A minibinder against a Chloroflexus histidine kinase

The binder covers a largely hydrophobic face of beta strands on a multi-sensor hybrid histidine kinase from Chloroflexus. Valines, a methionine and a phenylalanine make up much of this surface, with serines and an acidic loop alongside. All structures and binding outcomes here are computed predictions, not measurements.

Target: MASGMIVTDAGADQPIVFVNRAFSTITGYAPNEVLGRNARFLQGPQTDAATVARLREAIAAARPIQERILNYRKDGQPFWNQLSISPVRDETGNVVAFVGVKTDVTAHHHHHH

Starting binder: NSFGGKRYKILSVEQLDISEEEIKKVVEEYRKKYSDYKFKFLGTKGLKLNFAKVVARLIKGDEVINLIAVLVGENKVYLIVLPVRRL

Backbone model:
Amino acid sequence: MASGMIVTDAGADQPIVFVNRAFSTITGYAPNEVLGRNARFLQGPQTDAATVARLREAIAAARPIQERILNYRKDGQPFWNQLSISPVRDETGNVVAFVGVKTDVTAHHHHHH
Amino acid sequence: NSFGGKRYKILSVEQLDISEEEIKKVVEEYRKKYSDYKFKFLGTKGLKLNFAKVVARLIKGDEVINLIAVLVGENKVYLIVLPVRRL
């Protein structure tokens, strides 16, 4: 079971600077299709607006957050993303990046095999 | 520095076992590579509690290179070498 990972710049609307291979496997997007974009492009018509608002507010506040959010693969297939986002801080408290990782809490109840 | 420009691109990504020794070994390689930068090792304390942390910094003027460890899975980390402009 591999977890998808996104690293973004801290500012400038958090453009993606890195994704791992598991991200591409899960979403169907190659890295060159997503670098420089905010990850909101993964959202779609049935994505809950209140969840999006909470994510936006946490990022603006540089506060860690965990949310279950509906995302869409490149081919349009919806999937549930159990997303953990955390600011990455240097020793002076400045945010230098955000990291998003899919945490699979369903695997604790349903097995990941 | 430009927003969409080269300063925000990751310089490298290393996949490591999660241990301070393995992380220190790679960090030392970057310290040597950037020997004209001021170096600060911040360690890995708290990485398992928070899945991402700056473990080292390289500083020269307003240029900063952050070495960020990201825990993915049980025992693997990505070490992300990310330049930023100091604010």
């Amino acid at each position: 079971m591999a977890s998808g990972m996104i690293v973004t710049d801290a500012g400038a609307d958090q453009p993606i600077v890195f994704v791992n291979r598991a991200f591409s496997t899960i979403t169907g997007y190659a890295p060159n299709e997503v670098l420089g974009r905010n990850a909101r492009f993964l959202q779609g018509p049935q994505t809950d607006a209140a969840t999006v608002a909470r994510l936006r507010e946490a990022i603006a506040a540089a506060r860690p957050i965990q949310e279950r959010i509906l995302n869409y693969r490149k081919d349009g297939q919806p999937f549930w993303n159990q997303l953990s986002i955390s600011p990455v801080r240097d020793e002076t408290g400045n945010v230098v990046a955000f990291v998003g990782v899919k945490t699979d809490v369903t695997a604790h109840h349903h097995h990941h095999h | 520095n430009s927003f969409g420009g080269k300063r925000y691109k990751i310089l490298s990504v290393e996949q490591l076992d999660i241990s301070e020794e393995e992380i220190k070994k790679v960090v030392e390689e970057y310290r040597k590579k950037y020997s004209d930068y001021k170096f600060k090792f911040l360690g890995t304390k708290g990485l398992k509690l928070n899945f991402a942390k700056v473990v080292a910094r390289l500083i020269k003027g307003d240029e900063v290179i952050n070495l960020i460890a990201v825990l993915v899975g049980e025992n693997k980390v990505y070490l992300i070498v990310l330049p930023v402009r100091r604010l």

The 87-residue binder is the first template. Each round mutates the current template, which is replaced only by a variant predicted to bind better.

Round 1 changes binder tyrosine 78 to phenylalanine, where the tyrosine rests on target Met5 and Asn20. The mutation is predicted to be unfavorable for binding. Phenylalanine keeps both contacts, so they do not explain the loss, though the hydroxyl may suit this partly polar spot.

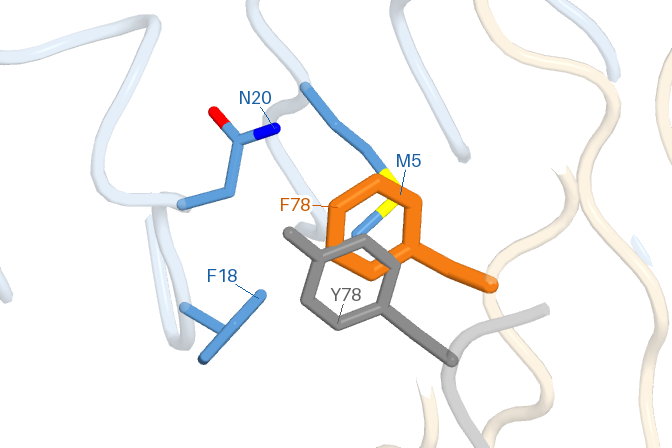
Tyrosine 78 to phenylalanine near target Met5, Phe18 and Asn20, with the old side chain gray, the new orange and the target blue. Throughout, dashed lines are the polar contacts of just the one model drawn; the text counts only contacts that most of the models share.

Round 2 combines phenylalanine 3 to histidine, glutamine 15 to methionine and tyrosine 78 to phenylalanine. Binder Phe3 grazes target Pro15, while Gln15 has no lasting partner. In this model, the binder appears worse at binding. Its Phe78 holds only target Met5, and its Phe51 leaves target Val99 and Val101. The missing hydroxyl could account for the decline.

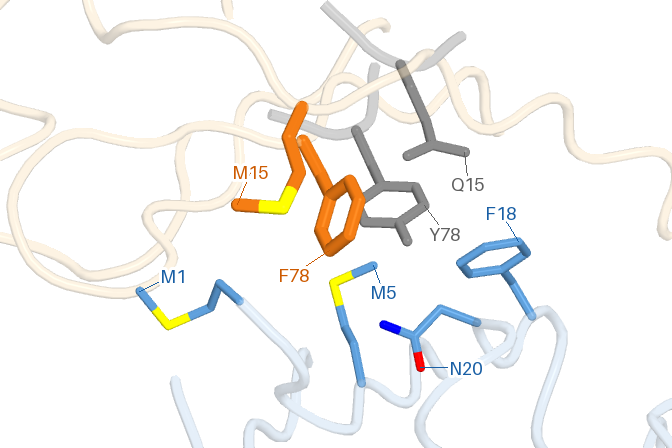
Tyrosine 78 to phenylalanine and glutamine 15 to methionine near target Met5, Phe18 and Asn20.

Round 3 changes alanine 52 to isoleucine, in a binder loop lying on target Val99. Owing to this mutation, the modelled complex weakens. Isoleucine still meets Val99, but the binder shifts and its Phe51 loses target Ile85 and Val99, suggesting little room for a branched side chain.

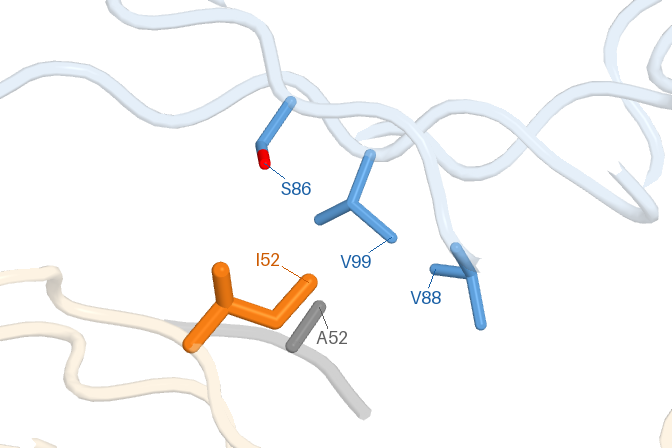
Alanine 52 to isoleucine near target Ser86, Val88 and Val99.

Round 4 brings glutamine 15 to methionine, glutamate 21 to serine and asparagine 50 to glycine. None of the old residues holds the target steadily. Honestly, this mutant looks like a large predicted improvement, and it becomes the template. The binder resettles, with its Gly50 skimming target Ser84, Ser86, Val101 and Thr103, its Phe51 gaining target Pro64 and Ile65, and its Val13 reaching target Met5. Glycine may let the loop fit more closely, but no mutation is isolated here.

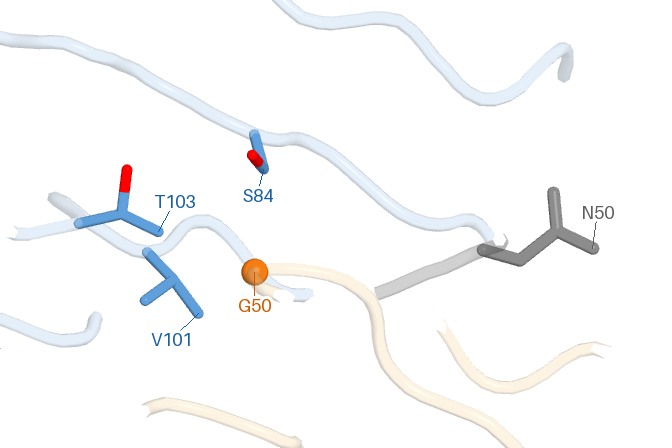
Asparagine 50 to glycine near target Ser84, Val101 and Thr103, the old binder overlaid on the new pose.

Round 5 changes phenylalanine 3 to isoleucine, removing a ring that now lies on target Pro15 and Gly36. This is predicted to be about neutral for binding, and the template stays. Isoleucine finds no lasting partner, so those contacts seem dispensable.

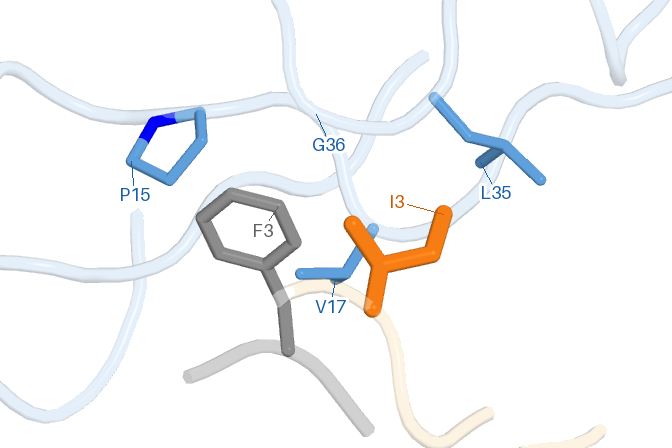
Phenylalanine 3 to isoleucine near target Pro15 and Gly36.

Round 6 tries lysine 6 to arginine, tyrosine 8 to phenylalanine and glycine 50 to asparagine. Binder Lys6 and Tyr8 both touch target Asp9, the tyrosine hydrogen bonding to its backbone. In this model, binding appears far worse. Both Asp9 contacts go, and binder Phe51 loses target Pro64 and Ile65. That fits a role for glycine, though either site could be responsible.

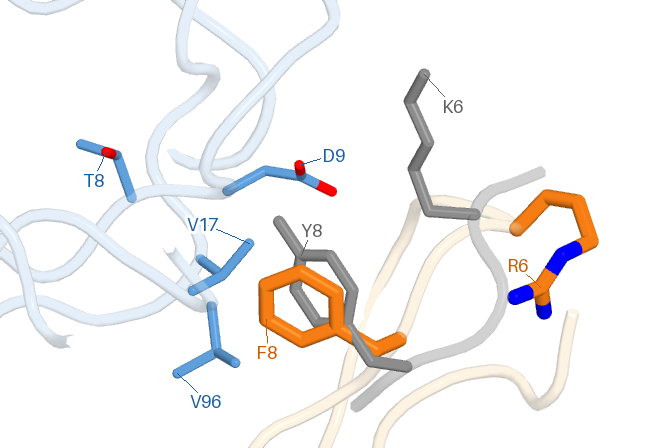
Tyrosine 8 to phenylalanine and lysine 6 to arginine near target Asp9 and Val17, the old binder overlaid on the new pose.

Round 7 makes lysine 6 to histidine, leucine 49 to asparagine and valine 72 to methionine. On the target, the lysine meets Asp9, the leucine brushes Gln66 and Ser84, and the valine meets Ser3. With these mutations, the predicted complex weakens sharply. Binder Met72 adds target Val101, but positions 6 and 49 disengage and binder Tyr78 loses a hydrogen bond to the Ser3 backbone, perhaps crowded by methionine.

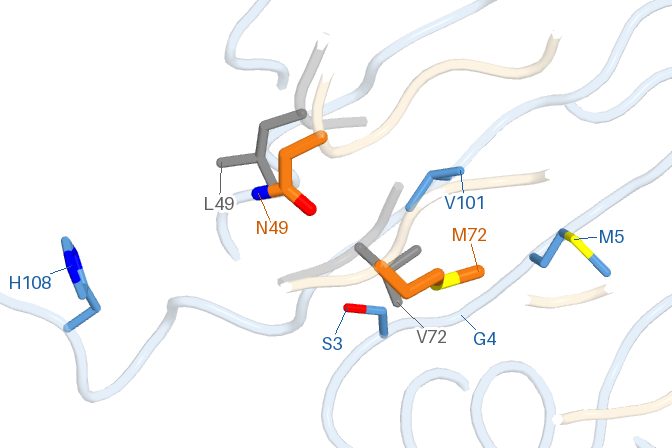
Valine 72 to methionine and leucine 49 to asparagine, with target Ser3, Met5 and Val101.

Round 8 changes phenylalanine 51 to glutamine, where the ring covers target Pro64, Ile65, Ser84 and Ile85. The mutant looks like a step backward in predicted binding. Glutamine only brushes target Gln66, Ser84 and Ser86, and probably cannot replace the ring's broad nonpolar face.

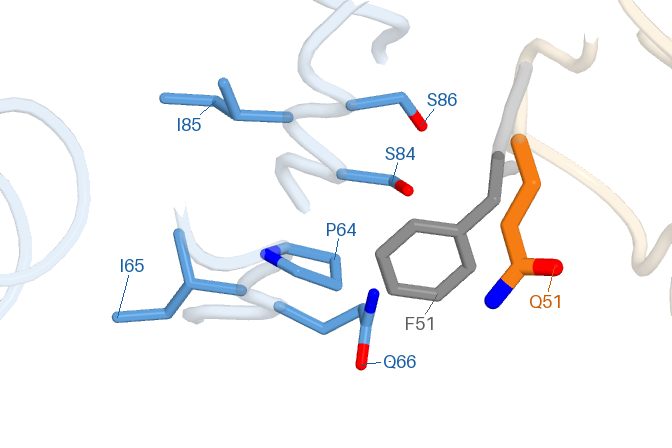
Phenylalanine 51 to glutamine near target Pro64, Ile65, Ser84 and Ile85.

Round 9 changes valine 70 to tyrosine, at a position lightly touching target Met5, Val99 and Val101. The mutation is predicted to be strongly unfavorable. Tyrosine presses on both valines and hydrogen bonds to target Ser84, but the binder moves and its Phe51 loses target Ile65, Ser84 and Ile85. The added bulk seems to cost more than it buys.

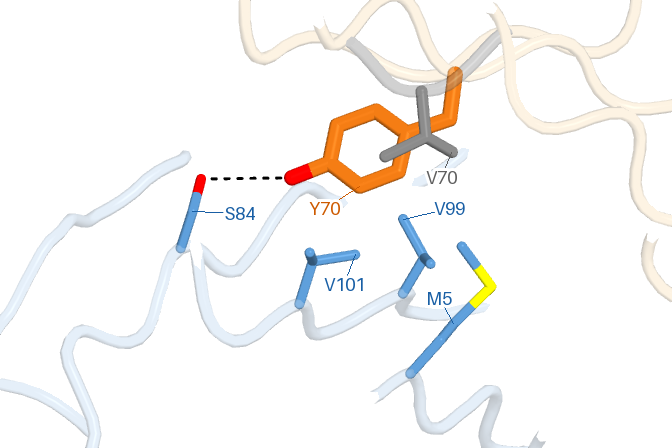
Valine 70 to tyrosine near target Ser84, Val99 and Val101.

Round 10 changes alanine 52 to valine. The alanine sits on target Val99, its backbone hydrogen bonded to target Ser86. In this model, the binder comes out far worse at binding. Valine keeps both interactions and the loop gains backbone hydrogen bonds, yet binder Phe51 loses target Ile65, Ser84 and Ile85. As with isoleucine, branching apparently displaces the neighboring ring.

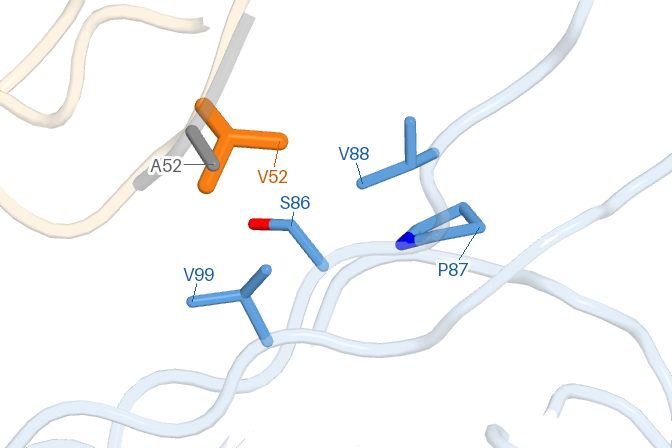
Alanine 52 to valine near target Ser86 and Val99.

Round 11 combines asparagine 1 to isoleucine, glycine 50 to tyrosine and isoleucine 59 to asparagine. Binder Asn1 has no steady partner, Gly50 skims the target around Ser84, and Ile59 grazes target Glu91. Owing to these mutations, the computed complex weakens greatly. The binder cannot be placed reliably, so its contacts offer no explanation.

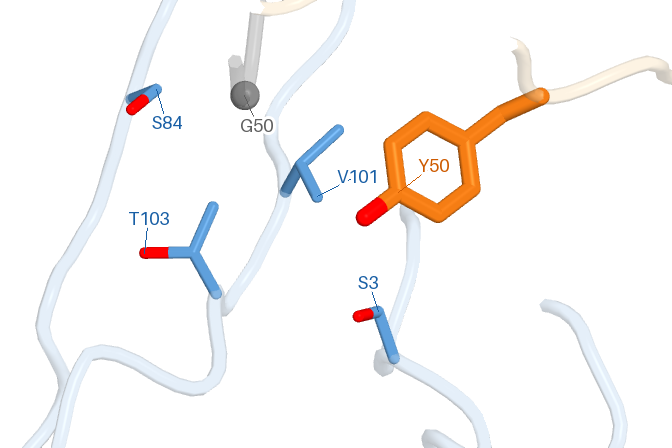
Glycine 50 to tyrosine near target Ser84, Val101 and Thr103, the variant overlaid on the template's pose.

Round 12 changes arginine 7 to lysine, at a loop position with no stable target contact. The mutant looks like an improvement in the prediction and becomes the template. Lysine merely brushes target Asn94, but the binder shifts and its Tyr8 now lies on target Asp90 and Val96, hydrogen bonding to the aspartate. The benefit is probably indirect.

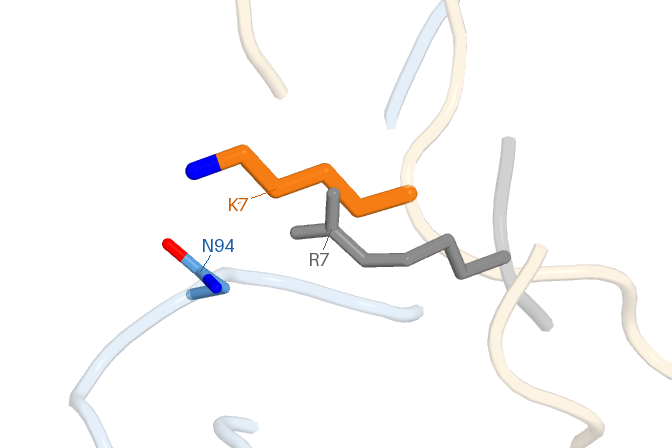
Arginine 7 to lysine near target Asn94, the old binder overlaid on the new pose.

Round 13 brings glycine 50 to tyrosine, phenylalanine 51 to histidine and valine 72 to asparagine. The glycine skims the target strands, the ring covers target Pro64 through Gln66 and Ser84, and the valine meets target Ser3. The set is predicted to be very unfavorable. Binder Tyr50 reaches Pro64 and Asn72 hydrogen bonds to Ser3, but the histidine keeps only Ser84, and binder Ala52 loses target Ser86 and Val99. The loop seems to be unseated.

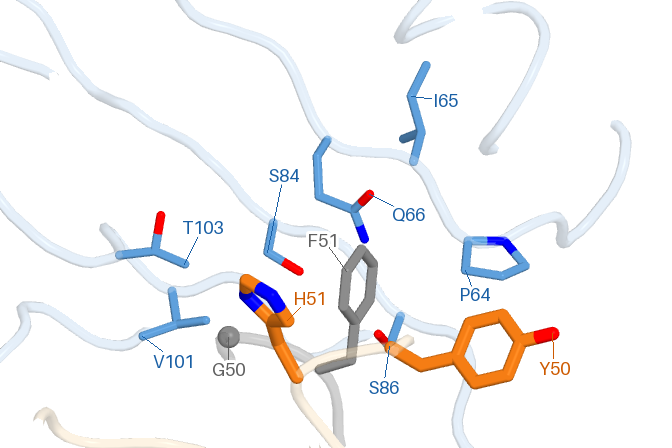
Phenylalanine 51 to histidine and glycine 50 to tyrosine near target Pro64, Ser84 and Ser86.

Round 14 changes valine 72 to histidine, again against target Ser3. In this model, that appears to leave the binder much poorer at binding. Histidine adds a hydrogen bond to Ser3, but the pose moves and binder Tyr8 leaves target Asp90. A local gain may be paid for elsewhere.

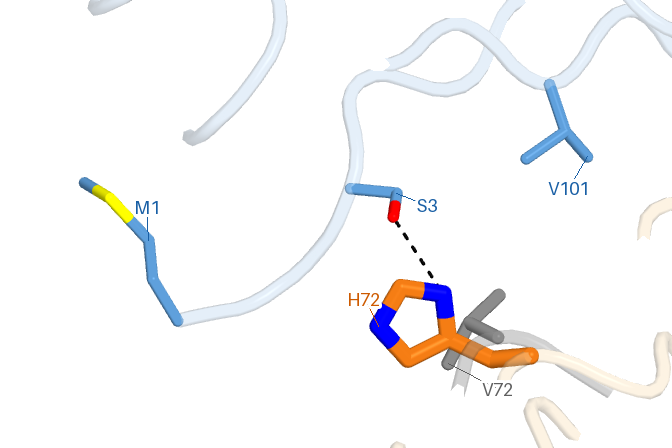
Valine 72 to histidine near target Ser3 and Val101.

Round 15 makes lysine 6 to asparagine, lysine 7 to histidine and tyrosine 8 to lysine. The old residues respectively form a salt bridge with target Asp9, brush Asn94, and hold Asp90 and Val96. With these mutations, the modelled complex weakens markedly. All those contacts vanish, leaving binder Lys8 against Asp9, and binder Met15 slips off target Met5 and Phe18. This segment likely helps set the whole pose.

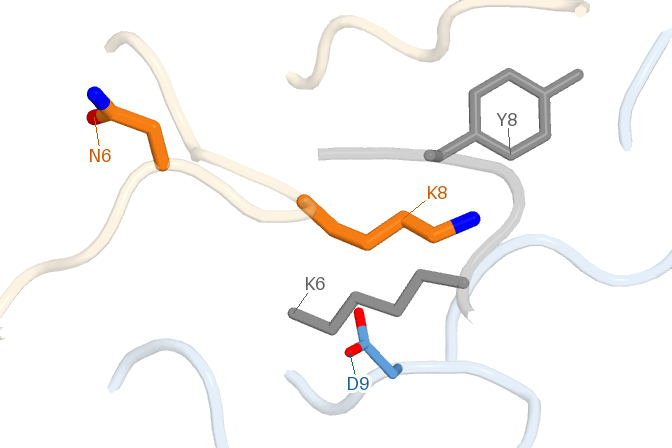
Tyrosine 8 to lysine and lysine 6 to asparagine near target Asp9, the old binder overlaid on the new pose.

Round 16 changes lysine 40 to glutamate, where the lysine forms a salt bridge with target Glu91. Honestly, the mutant looks like a predicted step backward. Glutamate has no steady partner, and binder Tyr8 loses target Asp90 and Val96. Repulsion from the acidic loop is the likely cause.

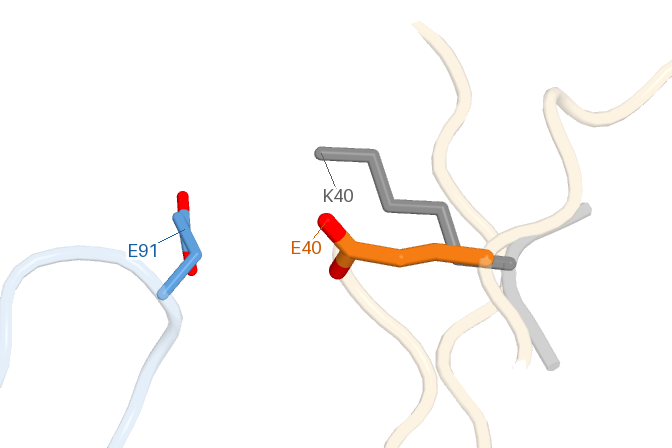
Lysine 40 to glutamate near target Glu91.

Round 17 changes isoleucine 59 to threonine, at a strand position just touching target Glu91. This is predicted to be highly unfavorable for binding. Threonine makes no lasting contact, and binder Tyr8 again leaves target Asp90 and Val96 as the pose shifts. The slight local contact does not explain so large an effect.

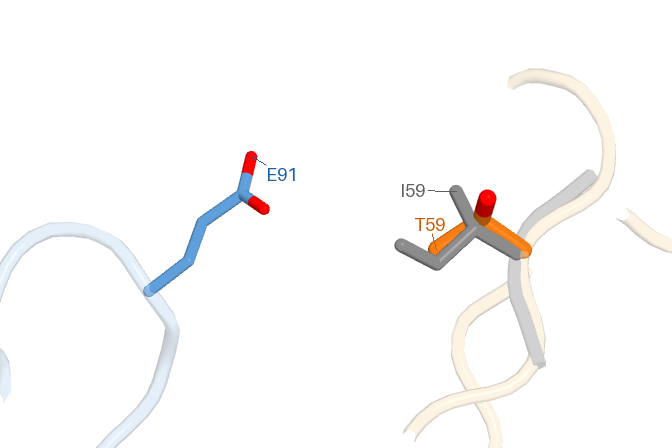
Isoleucine 59 to threonine near target Glu91.

Round 18 combines asparagine 1 to methionine, glycine 50 to tyrosine and tyrosine 78 to asparagine. Binder Asn1 is unengaged, Gly50 skims the strands, and Tyr78 lies on target Ser3 and Met5, hydrogen bonding to the serine's backbone. In this model, binding appears far worse. Binder Asn78 keeps only Met5, and binder Tyr8 loses target Asp90 and Val96. Bulk at position 50 and the lost ring at 78 could both contribute.

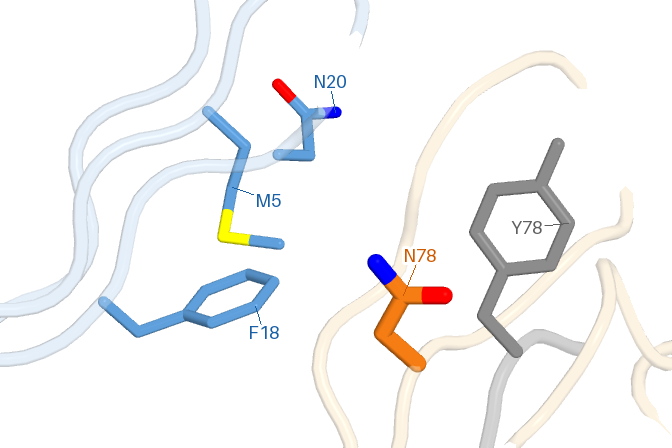
Tyrosine 78 to asparagine near target Met5, Phe18 and Asn20, the old binder overlaid on the new pose.

Round 19 tries leucine 49 to threonine, isoleucine 59 to lysine and leucine 82 to methionine. On the target, the first rests on Thr103, the second grazes Glu91, and the third brushes Val7, Val88, Val96 and Ala97. The predicted complex holds about as before, so the template stays. Binder Lys59 forms a salt bridge with Glu91 and the methionine settles on Ala97, perhaps offsetting the threonine's looser contact.

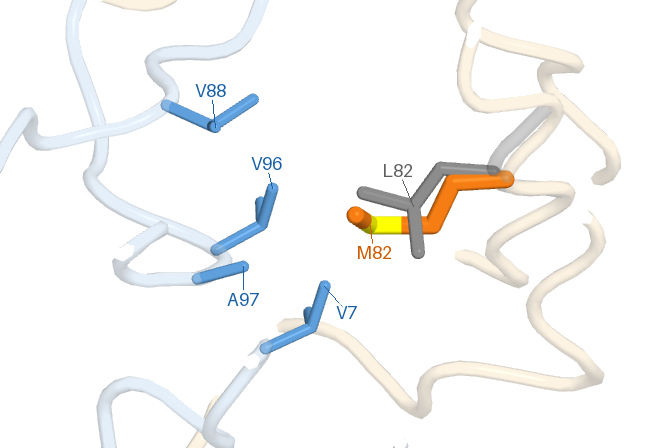
Leucine 82 to methionine near target Val7, Val88, Val96 and Ala97.

The best design is therefore the round 12 template, predicted to bind far better than the start. It carries arginine 7 to lysine, glutamine 15 to methionine, glutamate 21 to serine and asparagine 50 to glycine.

Final binder: NSFGGKKYKILSVEMLDISESEIKKVVEEYRKKYSDYKFKFLGTKGLKLGFAKVVARLIKGDEVINLIAVLVGENKVYLIVLPVRRL

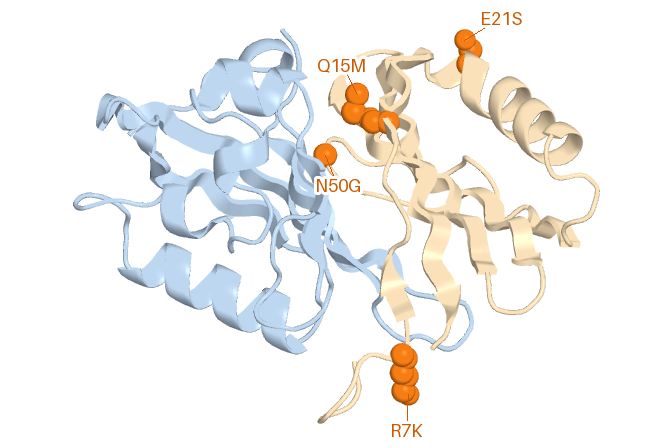
The final complex, with the target pale blue, the binder pale orange and the mutated side chains as orange spheres.

The predictions favor a close-fitting nonpolar face over the target's strands. In the binder loop, that means an aromatic Phe51 against target Pro64 through Gln66, flanked by a small Ala52 and probably Gly50, although position 50 never changes alone. Compact valines suit binder positions 70 and 72, and tyrosine suits 78, beside target Ser3 and Met5. Binder Val13, Met15, Ile68 and Ile80 complete the hydrophobic cover, with their individual contributions untested.

At the acidic rim, the predictions favor positive charges and hydrogen bond donors: binder Lys6 at target Asp9, Tyr8 at target Asp90, and Lys40 and Arg57 around target Glu91, with lysine preferred to arginine at position 7. They disfavor glutamate at 40, threonine at 59, and extra bulk at 52, 70 or 72, where even a new contact tends to come with the loss of those made by binder Phe51 or Tyr8.